The target was the bacterial protein ApaG.

Target sequence: MSNTLTRGVRIIAEPRFVPEQSDPDSGLFVFGYHIIIRNEGETPVQLRSRHWIITNGEGAVEEVRGPGVVGYQPIIAPGESFQYVSGCPLDTPVGTLHGSFQMVEAQGNAFDARIAPFRLMVPNILQ

Starting minibinder sequence: MSMEELLEKYREYFSEEEYKEFELIILVFEEVKKKNPGERLLAIFPGMGVVDNEESFEALLEKRKKELQ

This is the structural model for those sequences.
Amino acid sequence: MSNTLTRGVRIIAEPRFVPEQSDPDSGLFVFGYHIIIRNEGETPVQLRSRHWIITNGEGAVEEVRGPGVVGYQPIIAPGESFQYVSGCPLDTPVGTLHGSFQMVEAQGNAFDARIAPFRLMVPNILQ
Amino acid sequence: MSMEELLEKYREYFSEEEYKEFELIILVFEEVKKKNPGERLLAIFPGMGVVDNEESFEALLEKRKKELQ
Repeated sequence: MSNTLTRGVRIIAEPRFVPEQSDPDSGLFVFGYHIIIRNEGETPVQLRSRHWIITNGEGAVEEVRGPGVVGYQPIIAPGESFQYVSGCPLDTPVGTLHGSFQMVEAQGNAFDARIAPFRLMVPNILQ
Repeated sequence: MSMEELLEKYREYFSEEEYKEFELIILVFEEVKKKNPGERLLAIFPGMGVVDNEESFEALLEKRKKELQ
């Protein structure tokens, strides 16, 4: 789980392992994650793009960038939230995910809303 | 009709890999929606689009079907 506040924009990331879609024998470990973006500030912000940094259990790093969330670039008013779910396949049973959303304030000022690192981990494999 | 039932109805328009990925997203979406009733939540289907309910998912599936005909 991750919870970070940047310039009034709160990012919460909640992962889970999805055994139904995983295949450990072939090295496939699939995780779902739930993202909550809450505007706790005083002015509207727009989500313009995303940047994810994925590190597997062997230290291999992959980066993903793209416009909005699959092209959807919501304007989030003060007091509103934008929430979505998606998935992340790994080739190891543990890894980390972090990154940022590129946000724009109403006046055109850009900033990164940080997504603090959180672990992707198969339960009970570390016991 | 649930999202899982809708996905199954349109099964022939997806590869095995796509179908498994979309099942994952539906599973996570339904669990989060159940824990957070009344909150607006989007499901992101890579390469296809975004939806927030069964009606919008069916519209997305119909678009996929028409694109493959």

All structures and effects described here came from computational prediction of the interface, and none was confirmed by experiment.

The first step, E31A, replaced a glutamate in the binder's second helix that formed a salt bridge with target R16. Predicted affinity was essentially unchanged, so the starting design remained the template, the best design so far on which each swap was made. The alanine still lay against R16, and nearby binder L27 and V28 gained contacts, which may have offset the missing charge pair.

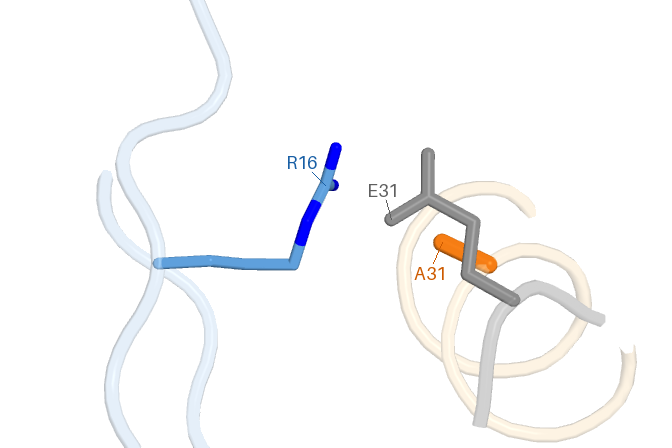
E31A beside target R16, with the old side chain in gray, the new one in orange and the target in blue. In every panel, a dashed line is a polar contact in that particular model; the text goes by what most predictions agree on, which may be fewer bonds.

L42F altered the binder's first strand, where the leucine touched target Y72 and F82 and made backbone hydrogen bonds with target Q83 and V85. The modelled interface improved greatly, and the variant became the template. The phenylalanine kept these interactions and also reached target Y84, while binder I25 and I44 gained contacts with target S86. A broad ring probably fitted this aromatic patch more fully than leucine did.

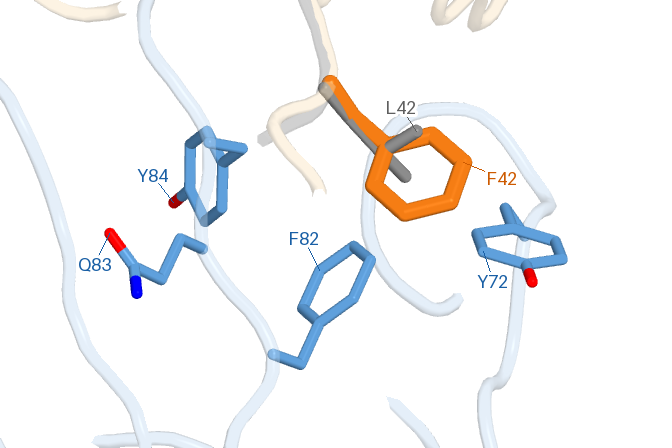
L42F with target Y72, F82, Q83 and Y84.

In the second helix, L24R exchanged a leucine that rested on target V18, Q21 and V30. The variant underperformed in silico and was dropped. The arginine retained Q21 and V30 but lost V18, and the backbone hydrogen bond from binder I44 to target S86 disappeared. A charged group was presumably a poor match for the two valines.

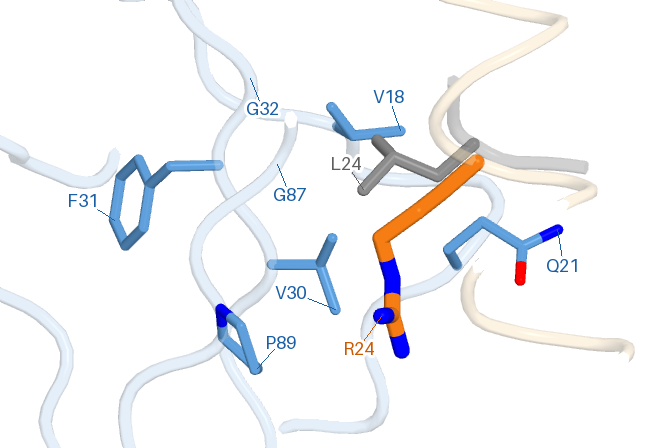
L24R amid target residues including V18, Q21 and V30.

The next swap, P46I, concerned a binder loop proline that only grazed target S86. It was expected to reduce affinity sharply and was not kept. The isoleucine hardly reached target V70, binder I44 lost its backbone hydrogen bonds to target V85 and S86, and binder F42 parted from target Y84. The rigid proline may have held the neighbouring strand in position to pair with the target.

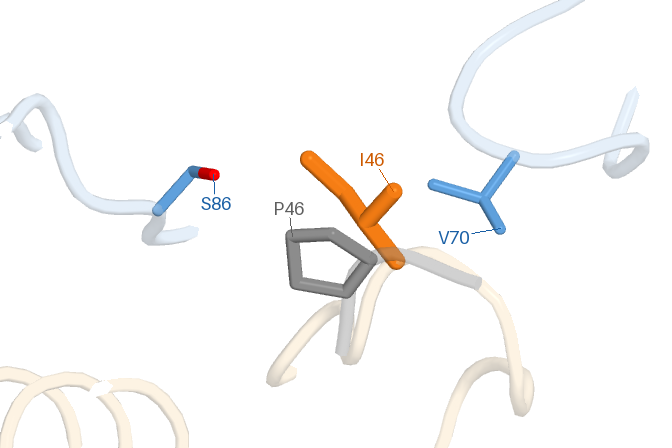
P46I with target V70 and S86.

M48F changed a methionine in the binder's second strand that had only marginal contact with target V70. This design outperformed the template in silico and replaced it. The phenylalanine was just as peripheral, so the contacts did not explain the gain.

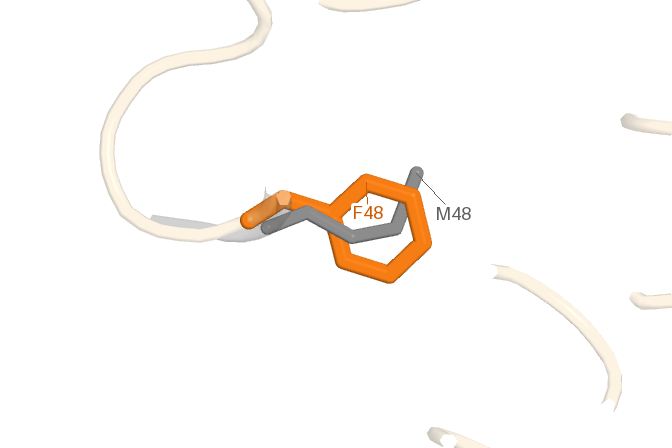
M48F, with no target residue near enough to be drawn.

N36D placed an acid at a binder loop position where asparagine brushed target H34. The modelled interface deteriorated, and the asparagine stayed. The aspartate made no stable contact with the target. Its charge may have been unfavourable in this loop, although so small a change in contacts left the cause uncertain.

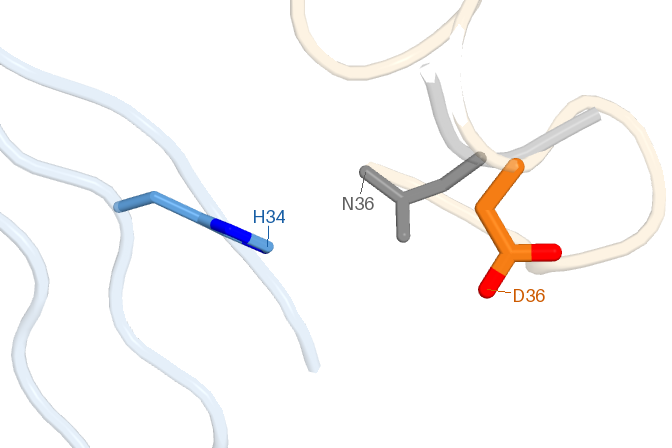
N36D near target H34.

E23K reversed the charge of a second-helix residue that lay at the fringe of target Q21. It made no appreciable difference to predicted affinity, and the template was retained. The lysine likewise only skimmed Q21, suggesting that charge mattered little at this edge.

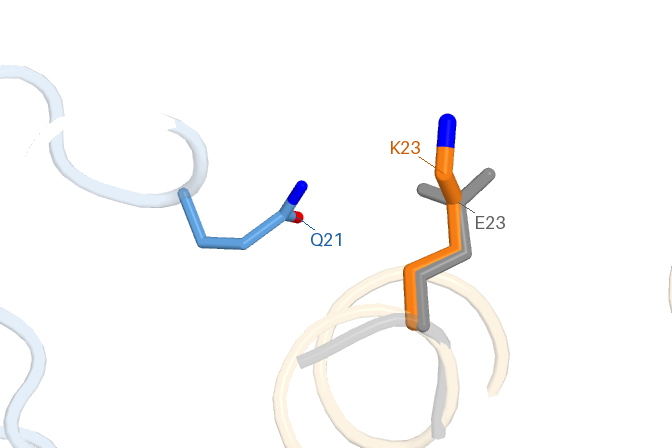
E23K near target Q21.

Further along that helix, F29I replaced a phenylalanine lying against target V85. The swap was rejected after a large deterioration of the modelled interface. The isoleucine still touched V85, and the only contact lost was between binder V50 and target Y72. This hardly accounted for the size of the effect, but the ring may have helped to brace the binder's helix against its own strands.

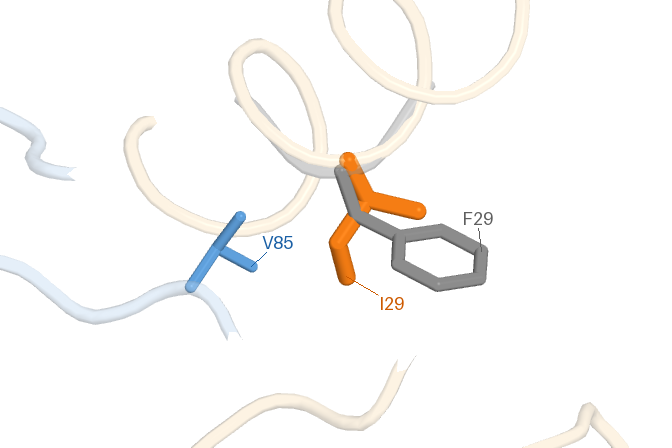
F29I beside target V85.

E31M returned to the binder glutamate that leaned on target R16 and paired with its charge. This swap was expected to reduce affinity and was set aside. The methionine touched R16 without a salt bridge. Because alanine had given up the same bridge at no evident cost on an earlier template, the lost charge was unlikely to be the whole reason.

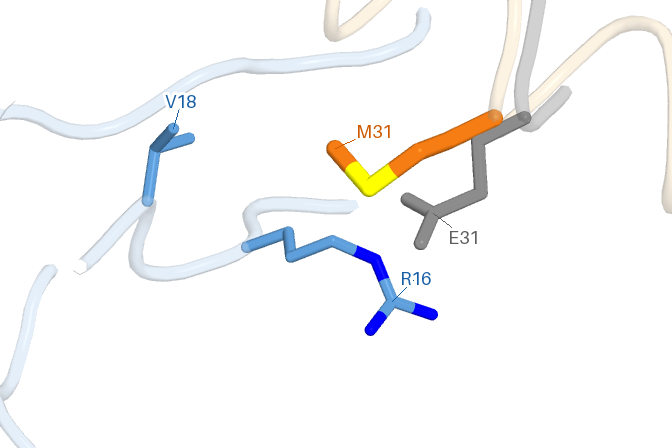
E31M with target R16 and V18.

F42S put a small polar residue in place of the binder ring that sat among target Y72, F82 and Y84. In silico, the variant underperformed by a wide margin, and the phenylalanine was kept. The serine preserved the backbone hydrogen bonds but touched only F82 of the aromatic group, and binder I44 lost target V70. Strand pairing apparently could not make up for leaving this patch uncovered.

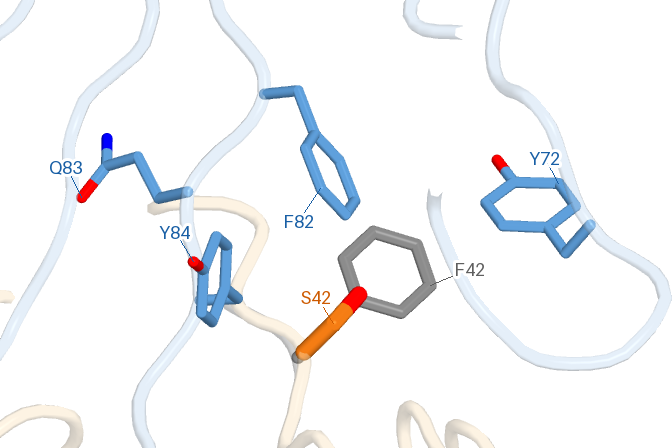
F42S with target Y72, F82, Q83 and Y84.

I25T introduced a hydroxyl into the second helix, where isoleucine had contacted target S86. Predicted affinity fell, so the template stood. The threonine no longer rested on S86 and scarcely reached target V85, and the backbone hydrogen bond from binder I44 to S86 was lost. A nonpolar side chain here probably helped to seat both helix and strand.

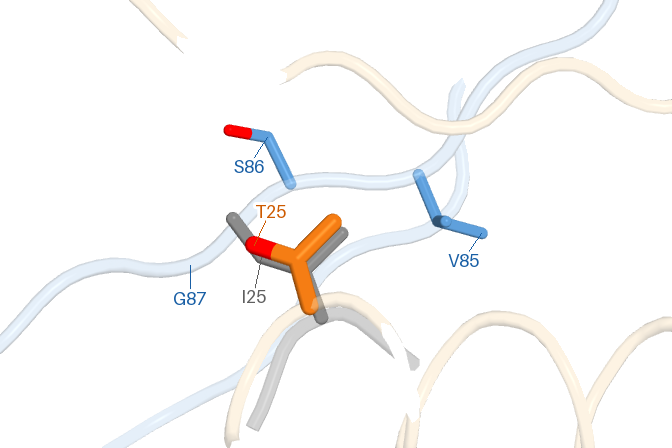
I25T with target V85, S86 and G87.

The following step, I44F, enlarged a first-strand residue that touched target V69, V70 and Y84 and bonded through its backbone to target V85 and S86. The swap was expected to enhance affinity and was carried forward. The phenylalanine kept all of these interactions and added packing against target R50 and S86, while binder V50 reached target V69. The longer side chain seemed to use surface that isoleucine had left free.

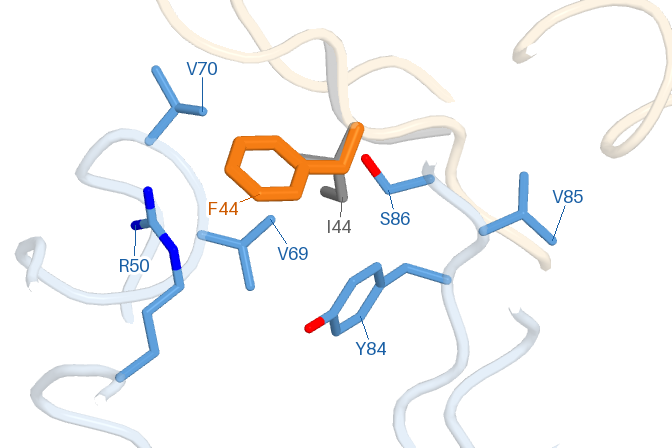
I44F with target R50, V69, V70, Y84, V85 and S86.

E31Y/L41I changed both the binder glutamate paired with target R16 and a loop leucine lying across target Q83, Y84 and V85. The double variant performed on a par with the template in silico, and neither swap was adopted. The tyrosine rested on R16, giving up the salt bridge but also removing a negative charge near target E20, and the isoleucine touched only Q83. Gains and losses may have cancelled, but the two effects could not be separated.

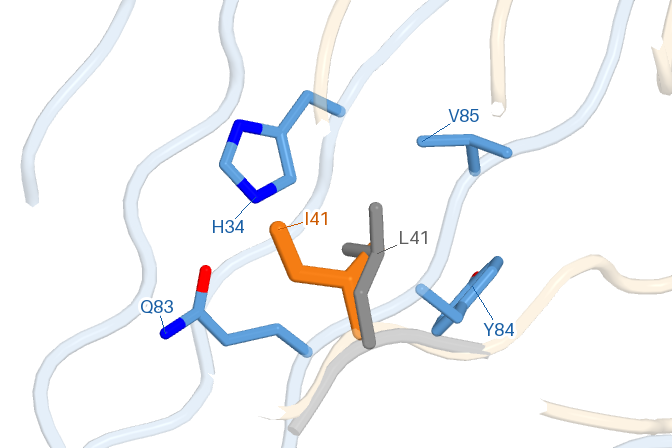
The L41I swap of E31Y/L41I, with target H34, Q83, Y84 and V85.

F42L restored the binder's original leucine where phenylalanine contacted target Y72, F82 and Y84. The modelled interface deteriorated markedly, and the reversion was discarded. This time the leucine reached the same aromatic residues and kept the backbone bonds, although binder V50 lost target Y72. The ring's advantage therefore probably lay in how fully it covered the patch, more than in simply reaching Y84.

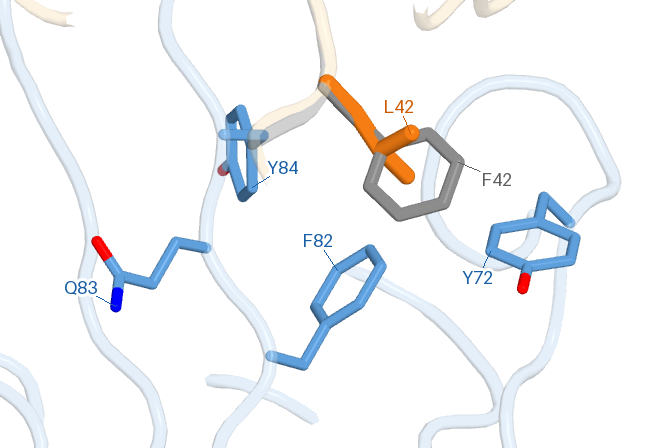
F42L with target Y72, F82, Q83 and Y84.

R40K exchanged one basic residue for another at a binder loop position in glancing contact with target Q83. With predicted affinity about level, the arginine remained. The lysine was no more engaged with Q83, and a new contact between binder L27 and target E20 brought no evident benefit.

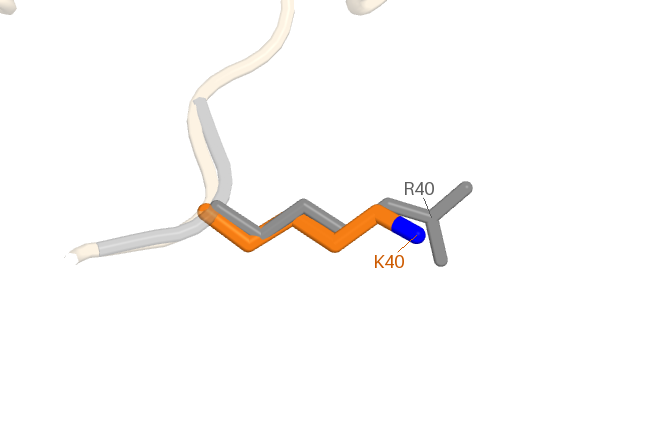
R40K, with no target residue close enough to be shown.

I25V shortened the binder isoleucine that lay against target S86. The modelled interface was neither better nor worse, and the template was left as it was. The valine maintained the S86 contact. Since valine and threonine are similar in size and shape, the earlier penalty for threonine more likely arose from polarity than from lost bulk.

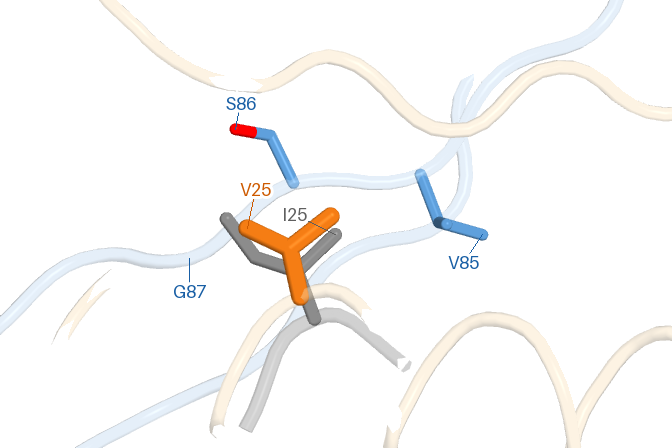
I25V with target V85, S86 and G87.

F42Y added a hydroxyl to the binder ring facing target Y72, F82 and Y84. The variant roughly matched the template in silico and was not taken forward. The tyrosine preserved the packing and backbone bonds and formed a hydrogen bond to Y72. The ring seemed to be what counted, with the new bond perhaps only repaying the cost of taking the hydroxyl out of water.

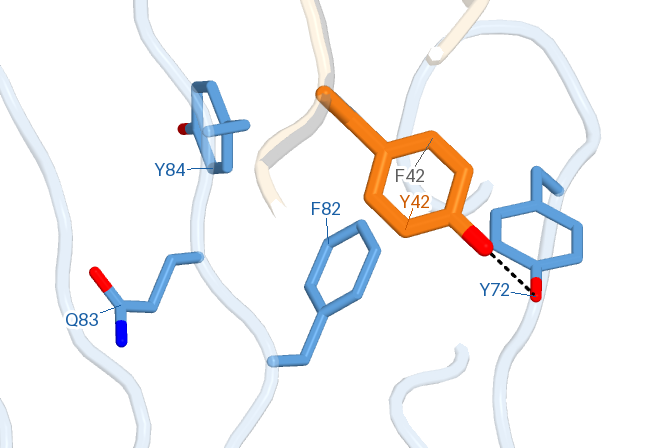
F42Y with target Y72, F82, Q83 and Y84.

K20E reversed the charge of a lysine in the binder's second helix that made only faint contact with target Q21. No real shift in affinity was predicted, and the lysine was kept. The glutamate was equally marginal, as might be expected for a largely solvent-facing position.

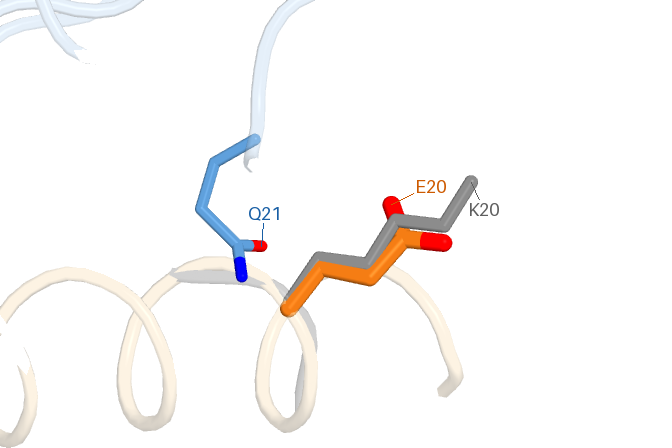
Binder K20E near target Q21.

E31D/F44E shortened the binder glutamate that paired with target R16 close to target E20, and put an acid in place of the ring touching target R50, V69, V70, Y84 and S86. Together the swaps improved the modelled interface, and both entered the template. Binder D31 kept the R16 salt bridge without approaching the like charge of E20. Binder E44 still lay against V69, V70, Y84 and S86 and paired with the backbone of target V85, while making a salt bridge with R50 and a hydrogen bond with S86. Better charge matching at either site could have contributed, as neither swap was tested alone.

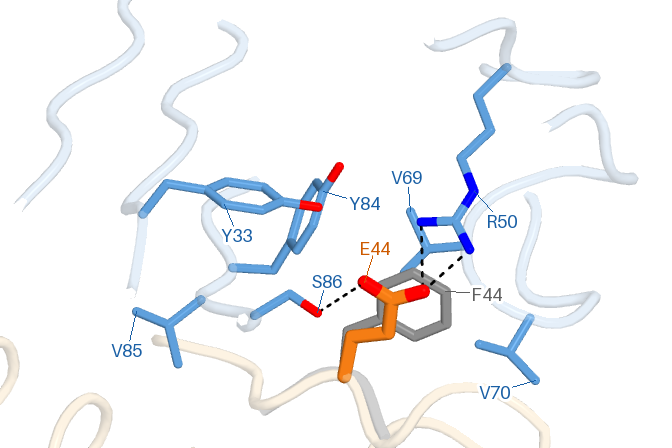
The F44E swap of E31D/F44E, with target residues including R50, V69, V70, Y84 and S86.

This last variant was the best overall and differed from the start by E31D/L42F/I44E/M48F. It far outperformed the starting design in silico, and its interface was predicted with confidence.

Final minibinder sequence: MSMEELLEKYREYFSEEEYKEFELIILVFEDVKKKNPGERLFAEFPGFGVVDNEESFEALLEKRKKELQ

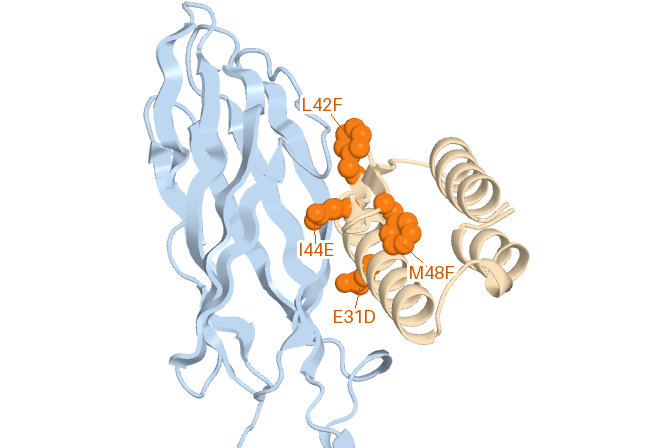
The whole final complex, with the target in pale blue, the binder in pale orange and the side chains that differ from the start as orange spheres.

Overall, the predictions favoured a binder that paired its first strand with target Q83 and V85 through the backbone of positions 42 and 44. Position 42 called for an aromatic ring, phenylalanine or tyrosine, against target Y72, F82 and Y84. Position 44 did best with a side chain that crossed target V69, V70 and Y84 to reach target R50: phenylalanine or, in combination with binder D31, glutamate. Along the second helix, the models preferred leucine at 24 against target V18 and V30, isoleucine or valine at 25 against target S86, and phenylalanine at 29 against target V85. A short acid at 31 suited target R16 in the best design, although that salt bridge appeared dispensable. Binder N36, P46 and F48 were favoured despite little direct contact, whereas positions 20, 23 and 40 tolerated the swaps tried. The predictions argued most strongly against leucine or serine at 42 and isoleucine at 29 or 46, and also against arginine at 24, threonine at 25, methionine at 31 and aspartate at 36.